User: The target is a DUF1476 domain-containing protein from Rhodospirillaceae, possibly a single domain of it. Its site is mostly helical, mixing charged side chains with hydrophobic ones, and the binder is a nanobody.

Target: MSNVFDDRKKAFEAKYQHDEEQRFRLVSHRNHLFGLWAAEALGLTGADAETYARGVVEVELTARGEDAVIGRVLGDLAARGIDIGEGRLRIKLEKCQGQAEARERAHPREPF

Starting nanobody: QVQLQESGGGLEQPGGSLRLSCATSGVTSNINALGWYRQAPGKQRELVATFISGGRTLYADFVEGRFTISRDNAKNTVYLQMNGLRPEDTAVYYCHALEIPAGSPRVEDYWGQGTQVTVSS

Modelled complex:
């Protein structure tokens, strides 16, 4: 049974779901860019760099938020003696966020 | 392009079981993850279980061994077997695919329409 109140509730729920899906896409894109940068900092190239960046994206699949991704990259850098600290990683991640957002604005949702 | 369609949701009793299916099409070798998320009202969408690259699987901690992800490549279908259902498992369950094309910084993802799972309290 549909009415004005029900239509408004359905519209609100549809927007909330769309925002969640867009957030997931943006975060995944950001983490991939961040992983590619981190791979370069680790001295990885070609297929090895791509494999590393995919692994960074996979970290976010199990944990929501920046801490898991930052921790993974921080640990990998530390294991190789590379002195790039958490603060600088957060600044770089923020830049990757901006790059992902710019990409989304230039190429909005495409149909299947 | 990738298309995902879920089925198998429904109403169950605590301790009961459900098997969710996700029919897939357009899935290529560039798919980095293929699996299940859920979203309860007022909550953020969260991972349940997913296949990832290299033939590995990931499960959320709350699964606690109760759910099993599997796939049948001949039928292009991914399954989520849900055992030991609890009222807190009540949510819309979504199939999700993550694509990372080789040599590209771009990431694409795809979601199904969702299937409702309700576990009575």
């Amino acid at each position: 049974m549909s009415n004005v109140f029900d239509d408004r509730k359905k519209a609100f729920e549809a927007k909330y779901q769309h925002d969640e899906e867009q957030r997931f896409r943006l975060v995944s894109h950001r983490n991939h860019l961040f992983g590619l940068w981190a791979a370069e900092a680790l001295g990885l190239t070609g297929a090895d760099a791509e494999t590393y960046a995919r692994g960074v994206v996979e970290v976010e699949l199990t944990a929501r938020g920046e801490d898991a991704v930052i921790g993974r990259v921080l640990g990998d850098l530390a294991a190789r003696g590379i002195d790039i600290g958490e603060g600088r990683l957060r600044i770089k991640l923020e830049k990757c966020q901006g790059q992902a957002e710019a990409r989304e604005r230039a190429h909005p949702r495409e149909p299947f | 392009q990738v298309q995902l369609q879920e089925s198998g949701g429904g109403l169950e009793q605590p301790g009961g079981s459900l098997r969710l299916s996700c029919a897939t099409s357009g899935v290529t070798s560039n798919i980095n993850a293929l699996g299940w998320y859920r979203q309860a009202p007022g909550k953020q969408r969260e991972l349940v279980a997913t296949f990832i690259s290299g033939g590995r699987t990931l499960y959320a901690d709350f699964v606690e061994g109760r759910f099993t992800i599997s796939r049948d490549n001949a039928k292009n279908t991914v399954y989520l077997q849900m055992n030991g259902l609890r009222p807190e498992d009540t949510a819309v369950y979504y199939c999700h695919a993550l694509e990372i094309p080789a040599g590209s910084p771009r990431v694409e993802d795809y979601w199904g329409q969702g299937t409702q799972v309700t576990v009575s309290s």

How does the binder sit?

Model: With each chain numbered sequentially, the binder's framework meets target Q17, E21, F24 and L61, its CDR2 meets target E58 and T62, and its CDR3 reaches target R25, H32, R54 and V57. All structures and outcomes here come from computational predictions, not measurements.

User: The first round is S104F in CDR3, where the serine only grazes target H32. What happens?

Model: Predicted affinity is much lower, and no reliable pose emerges. The loop may have no room for a bulky ring here. The starting design remains the current lead.

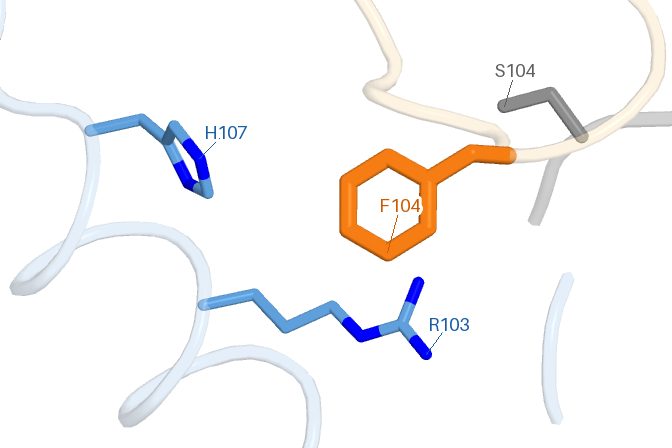
S104F near target R103 and H107, with the old side chain gray, the new one orange and target residues blue. Here and below, any dashes link polar atoms that lie close in one sampled model; some don't hold up in repeat predictions, and the text doesn't count them.

User: What about S53F/I100S? Binder S53 in CDR2 hydrogen-bonds to target E58. Binder I100 in CDR3 rests on target H32, R54 and V57, with a backbone hydrogen bond to R54.

Model: The pair gives far lower predicted affinity and no trustworthy pose. One substitution removes a hydroxyl and the other a hydrophobic side chain, so either could be responsible.

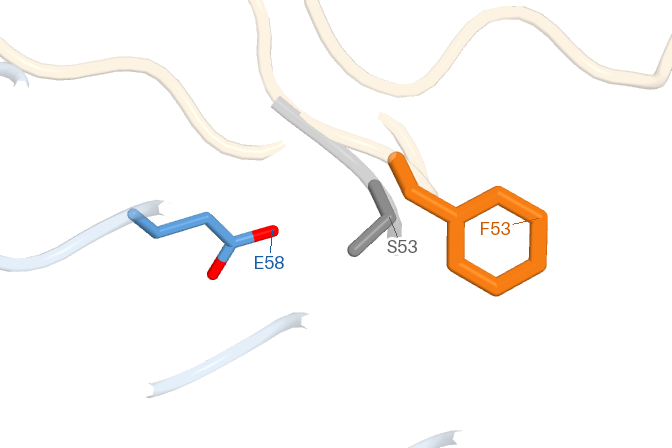
S53F overlaid on the earlier design's pose, beside target E58.

User: Next is R56K/L58F in CDR2. Binder R56 forms a salt bridge with target E58, and binder L58 lies against target T62.

Model: Predicted affinity is about the same, so the lead stands. The lysine finds no stable partner, while the phenylalanine still meets target T62 and binder L47 loses that contact. This salt bridge may be dispensable, or the two effects may cancel.

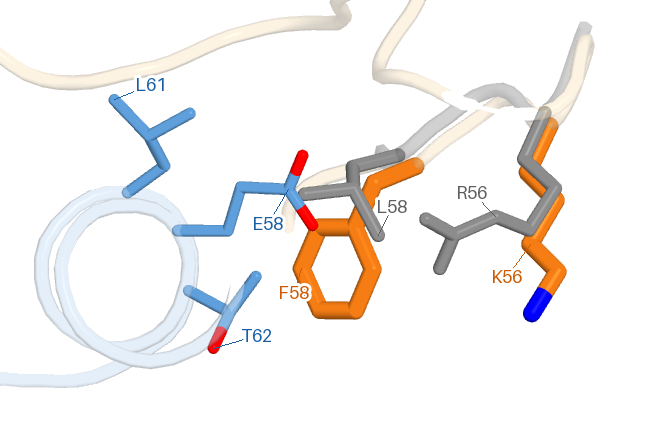
R56K/L58F with target E58, L61 and T62.

User: And D109N in CDR3? The aspartate leans on target R25 and forms a salt bridge with it.

Model: Predicted affinity is higher, and D109N enters the current lead. The asparagine hydrogen-bonds to target S28 instead. Binder R45 gains contact with target E20 and binder L98 with target V57, while binder I52 and R56 let go of target E58, and binder R106 leaves target R103. A neutral amide of similar size may let the loop settle more comfortably.

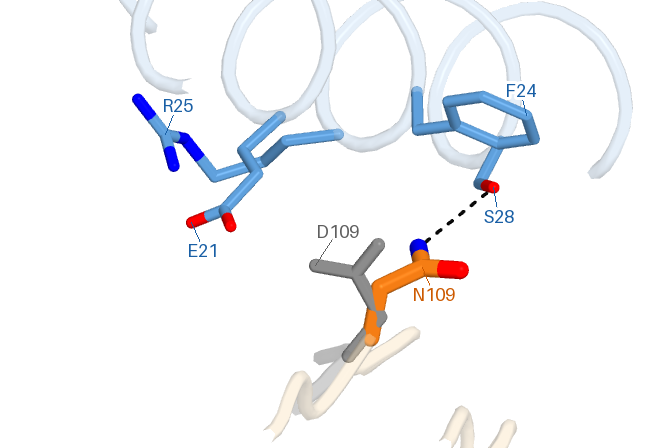
D109N among target E21, F24, R25 and S28.

User: Binder I52 in CDR2 now just brushes target L61. How does I52K fare?

Model: It leaves predicted affinity much lower, with no dependable pose. A charge may be poorly tolerated beside that leucine, or the isoleucine may help shape CDR2.

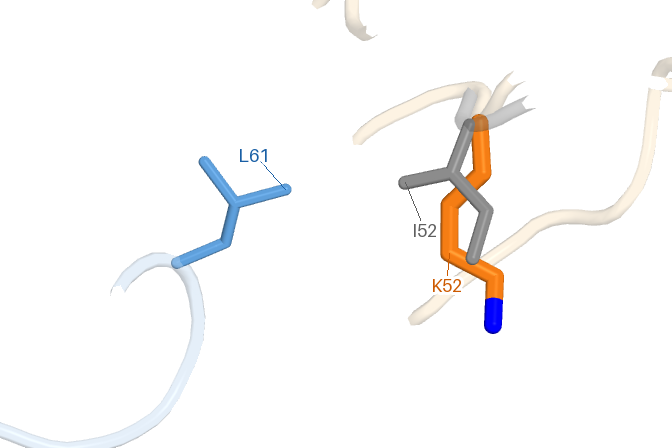
I52K overlaid on the earlier design's pose, near target L61.

User: What does L58H do, replacing the CDR2 leucine that touches target T62?

Model: This round yields higher predicted affinity, so L58H is carried forward. The histidine keeps the contact with target T62, and binder L47 loses its own. A small polar ring may suit a threonine neighbor, but phenylalanine showed the same pattern, so the contacts don't explain the gain.

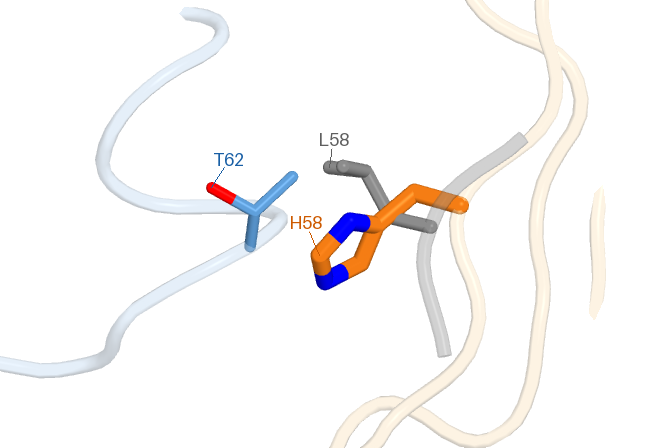
L58H beside target T62.

User: Then N32G/S104D. Binder N32 in CDR1 is barely within reach of target R54 and E58, and binder S104 skims target H32.

Model: Together they make predicted affinity lower, and neither is kept. The glycine remains marginal, while the aspartate forms a salt bridge with target R103. Binder P105 and R106 gain contacts with target L33 and H29, respectively, but binder L98 comes off target V57. That lost packing may outweigh the new charge pair, though the two substitutions can't be separated.

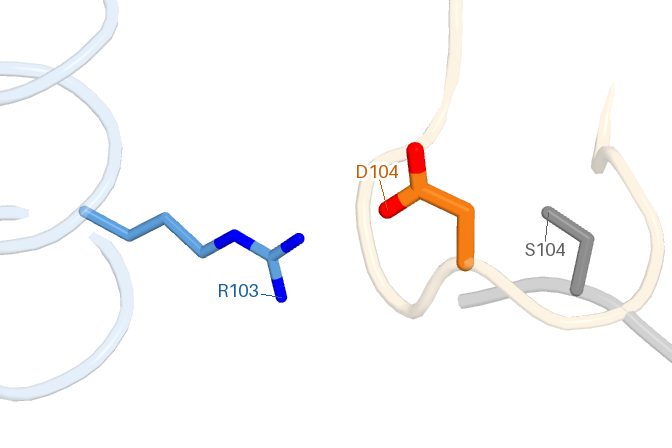
S104D with target R103.

User: Binder R106 in CDR3 has no consistent partner on the target. What comes of R106N?

Model: Predicted affinity is essentially unchanged, as is the lead. The asparagine hydrogen-bonds to target R103, and binder N32 settles against target R54. A bond at the edge of the interface probably adds little, since water competes for it.

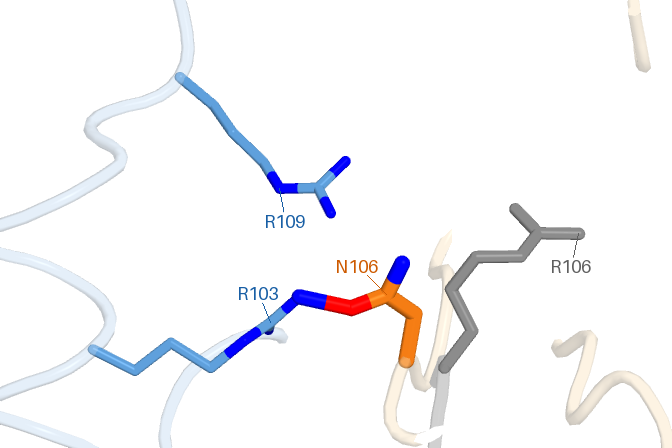
R106N near target R103 and R109.

User: What about N109F, replacing the binder asparagine that hydrogen-bonds to target S28?

Model: Much lower predicted affinity follows. The ring lies against target F24, but the pose shifts. Binder Y37 loses F24, and binder R45 loses target E20, despite new hydrogen bonds from binder N32 to target R54 and binder Q44 to target Y16. The larger side chain appears to displace the framework from its own contacts.

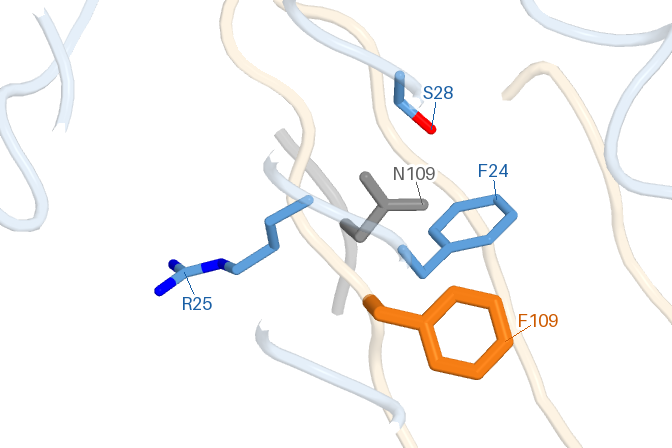
N109F with target F24, R25 and S28.

User: Now N32Y/L34I in CDR1. Binder N32 hardly touches target R54 and E58, and binder L34 has no lasting target contact.

Model: Predicted affinity comes out higher, and both join the current lead. The tyrosine lies along target R54 and E58 and hydrogen-bonds to E58, while the isoleucine has no steady contact. Binder R56 regains its salt bridge to target E58, and binder Y37 bonds to the backbone of target L61. Some contacts go, including the bond from binder S53 to target E58. The tyrosine's reach is a plausible cause, but L34I could contribute indirectly.

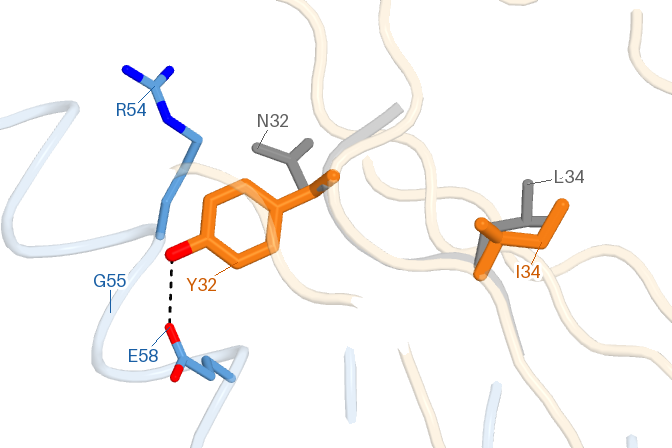
N32Y/L34I with target R54, G55 and E58.

User: How about E108I in CDR3, where the glutamate rests on target P111?

Model: Here predicted affinity is lower. The isoleucine still touches target P111, and binder Q44 gains a backbone hydrogen bond to target Y16, but binder L98 again loses target V57. The branched side chain may nudge CDR3 out of position.

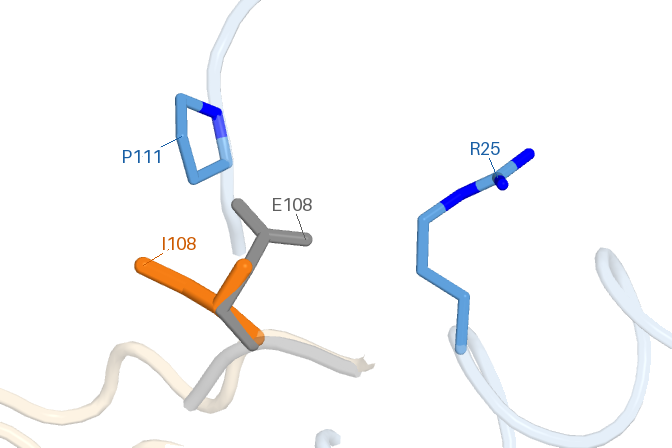
E108I near target R25 and P111.

User: Binder L98 itself, in CDR3, sits against target V57 and L61. What does L98E do?

Model: Predicted affinity ends up far lower, and no convincing pose is found. Burying a carboxylate against hydrophobic side chains is probably costly, especially with target E58 nearby.

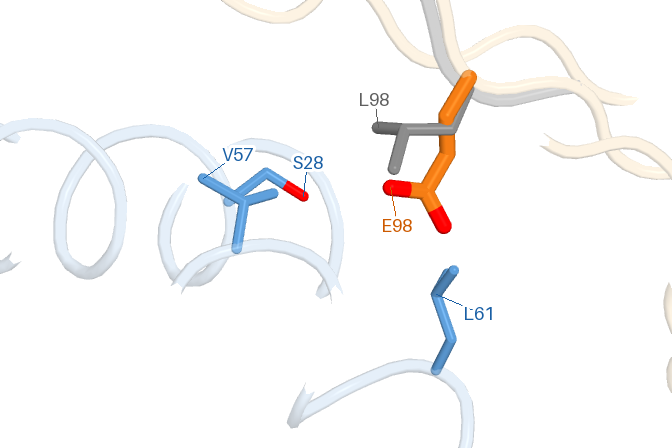
L98E overlaid on the earlier design's pose, with target S28, V57 and L61.

User: And Y32F? The binder's tyrosine covers target R54 and E58 and hydrogen-bonds to E58.

Model: The result is lower predicted affinity, so tyrosine stays. Phenylalanine covers the same residues without the hydrogen bond. Binder R106 gains a salt bridge to target E104, but bonds from binder Y94 to target Q17 and from the binder G103 backbone to target E50 disappear. Since only the hydroxyl differs, it likely helps hold the pose.

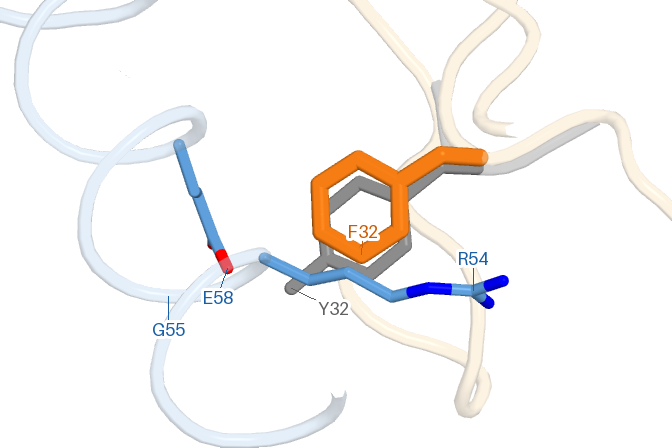
Y32F with target R54, G55 and E58.

User: Next comes R106L/N109E. In the current lead, binder R106 touches target F112, while binder N109 touches target F24 and hydrogen-bonds to target S28.

Model: With both, predicted affinity is much lower and the pose is unresolved. Glutamate restores a negative charge on a longer side chain, which may fit poorly near target E21 and F24, but the leucine could share the blame.

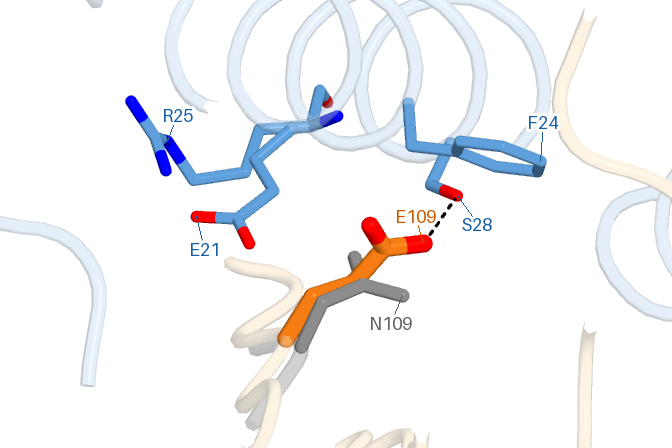
N109E among target E21, F24, R25 and S28.

User: What happens with R56L, given the binder arginine's salt bridge to target E58?

Model: Far lower affinity is predicted, without a credible pose. Lysine was tolerated alongside L58F even with no steady salt bridge, so positive charge or polarity near this acidic patch may matter more than the particular bond.

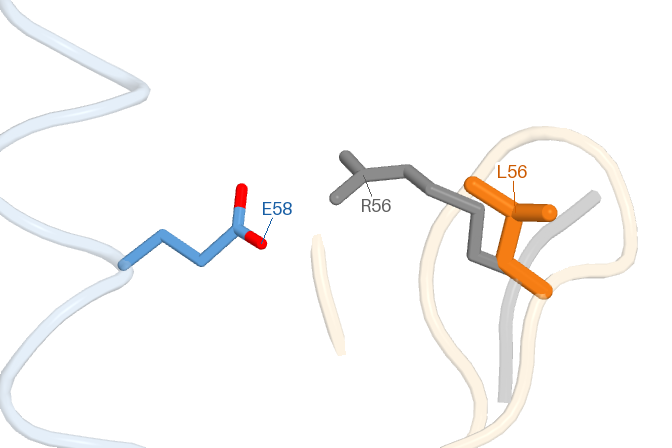
R56L overlaid on the earlier design's pose, beside target E58.

User: Binder I100 now rests on target R54 and V57. How does I100Q compare?

Model: Predicted affinity is lower by a wide margin. The glutamine hydrogen-bonds to target E50 and R54 but gives up the isoleucine's packing. Binder S53 regains its bond to target E58, while binder Y32 loses its own and binder Y37 no longer bonds to the target L61 backbone. Polar bonds seem a poor substitute for hydrophobic contact here, which also fits the earlier pair containing I100S.

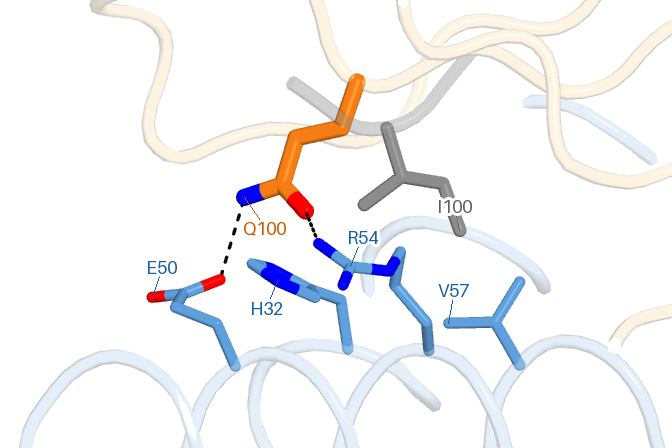
I100Q with target H32, E50, R54 and V57.

User: And R56F/A102G? Binder R56 pairs with target E58, and binder A102 in CDR3 lightly touches target E50 and R54.

Model: This pair also has much lower predicted affinity and is set aside. Neither new residue holds a target contact. The result resembles R56L, suggesting that hydrophobic side chains suit binder position 56 poorly, although the glycine may also loosen CDR3.

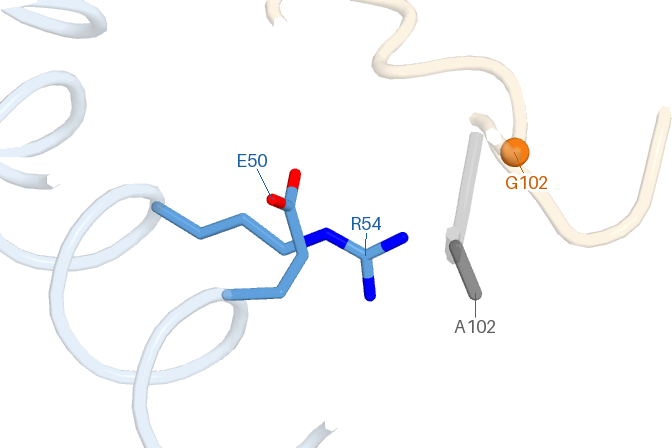
A102G near target E50 and R54.

User: Which design is best overall, and what does this target want from a binder?

Model: The best carries N32Y/L34I/L58H/D109N, with a confidently modelled interface and much higher predicted affinity than the start.

Final nanobody: QVQLQESGGGLEQPGGSLRLSCATSGVTSNIYAIGWYRQAPGKQRELVATFISGGRTHYADFVEGRFTISRDNAKNTVYLQMNGLRPEDTAVYYCHALEIPAGSPRVENYWGQGTQVTVSS

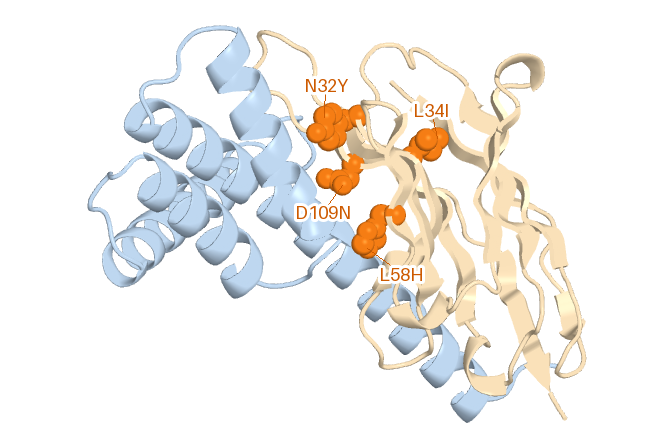
The final complex, with the target pale blue, the binder pale orange and side chains that differ from the start as orange spheres.

The predictions favor hydrophobic side chains at binder L98 and I100, covering target V57, L61 and the stem of R54. Around target E58 they favor a tyrosine with its hydroxyl at binder position 32 and a positive residue at 56. A small neutral amide at binder 109 suits target S28, and histidine at binder 58 suits target T62. Framework contacts from binder Y37, R45, Y94 and W111 span target Q17, E20, E21 and F24, though no round varies those binder residues.

The predictions disfavor polar replacements at binder 98 and 100, lysine at 52, hydrophobic residues at 56, isoleucine at 108 and bulky rings at 104 or 109. A new hydrogen bond or salt bridge is not expected to help when it comes at the cost of packing against target V57.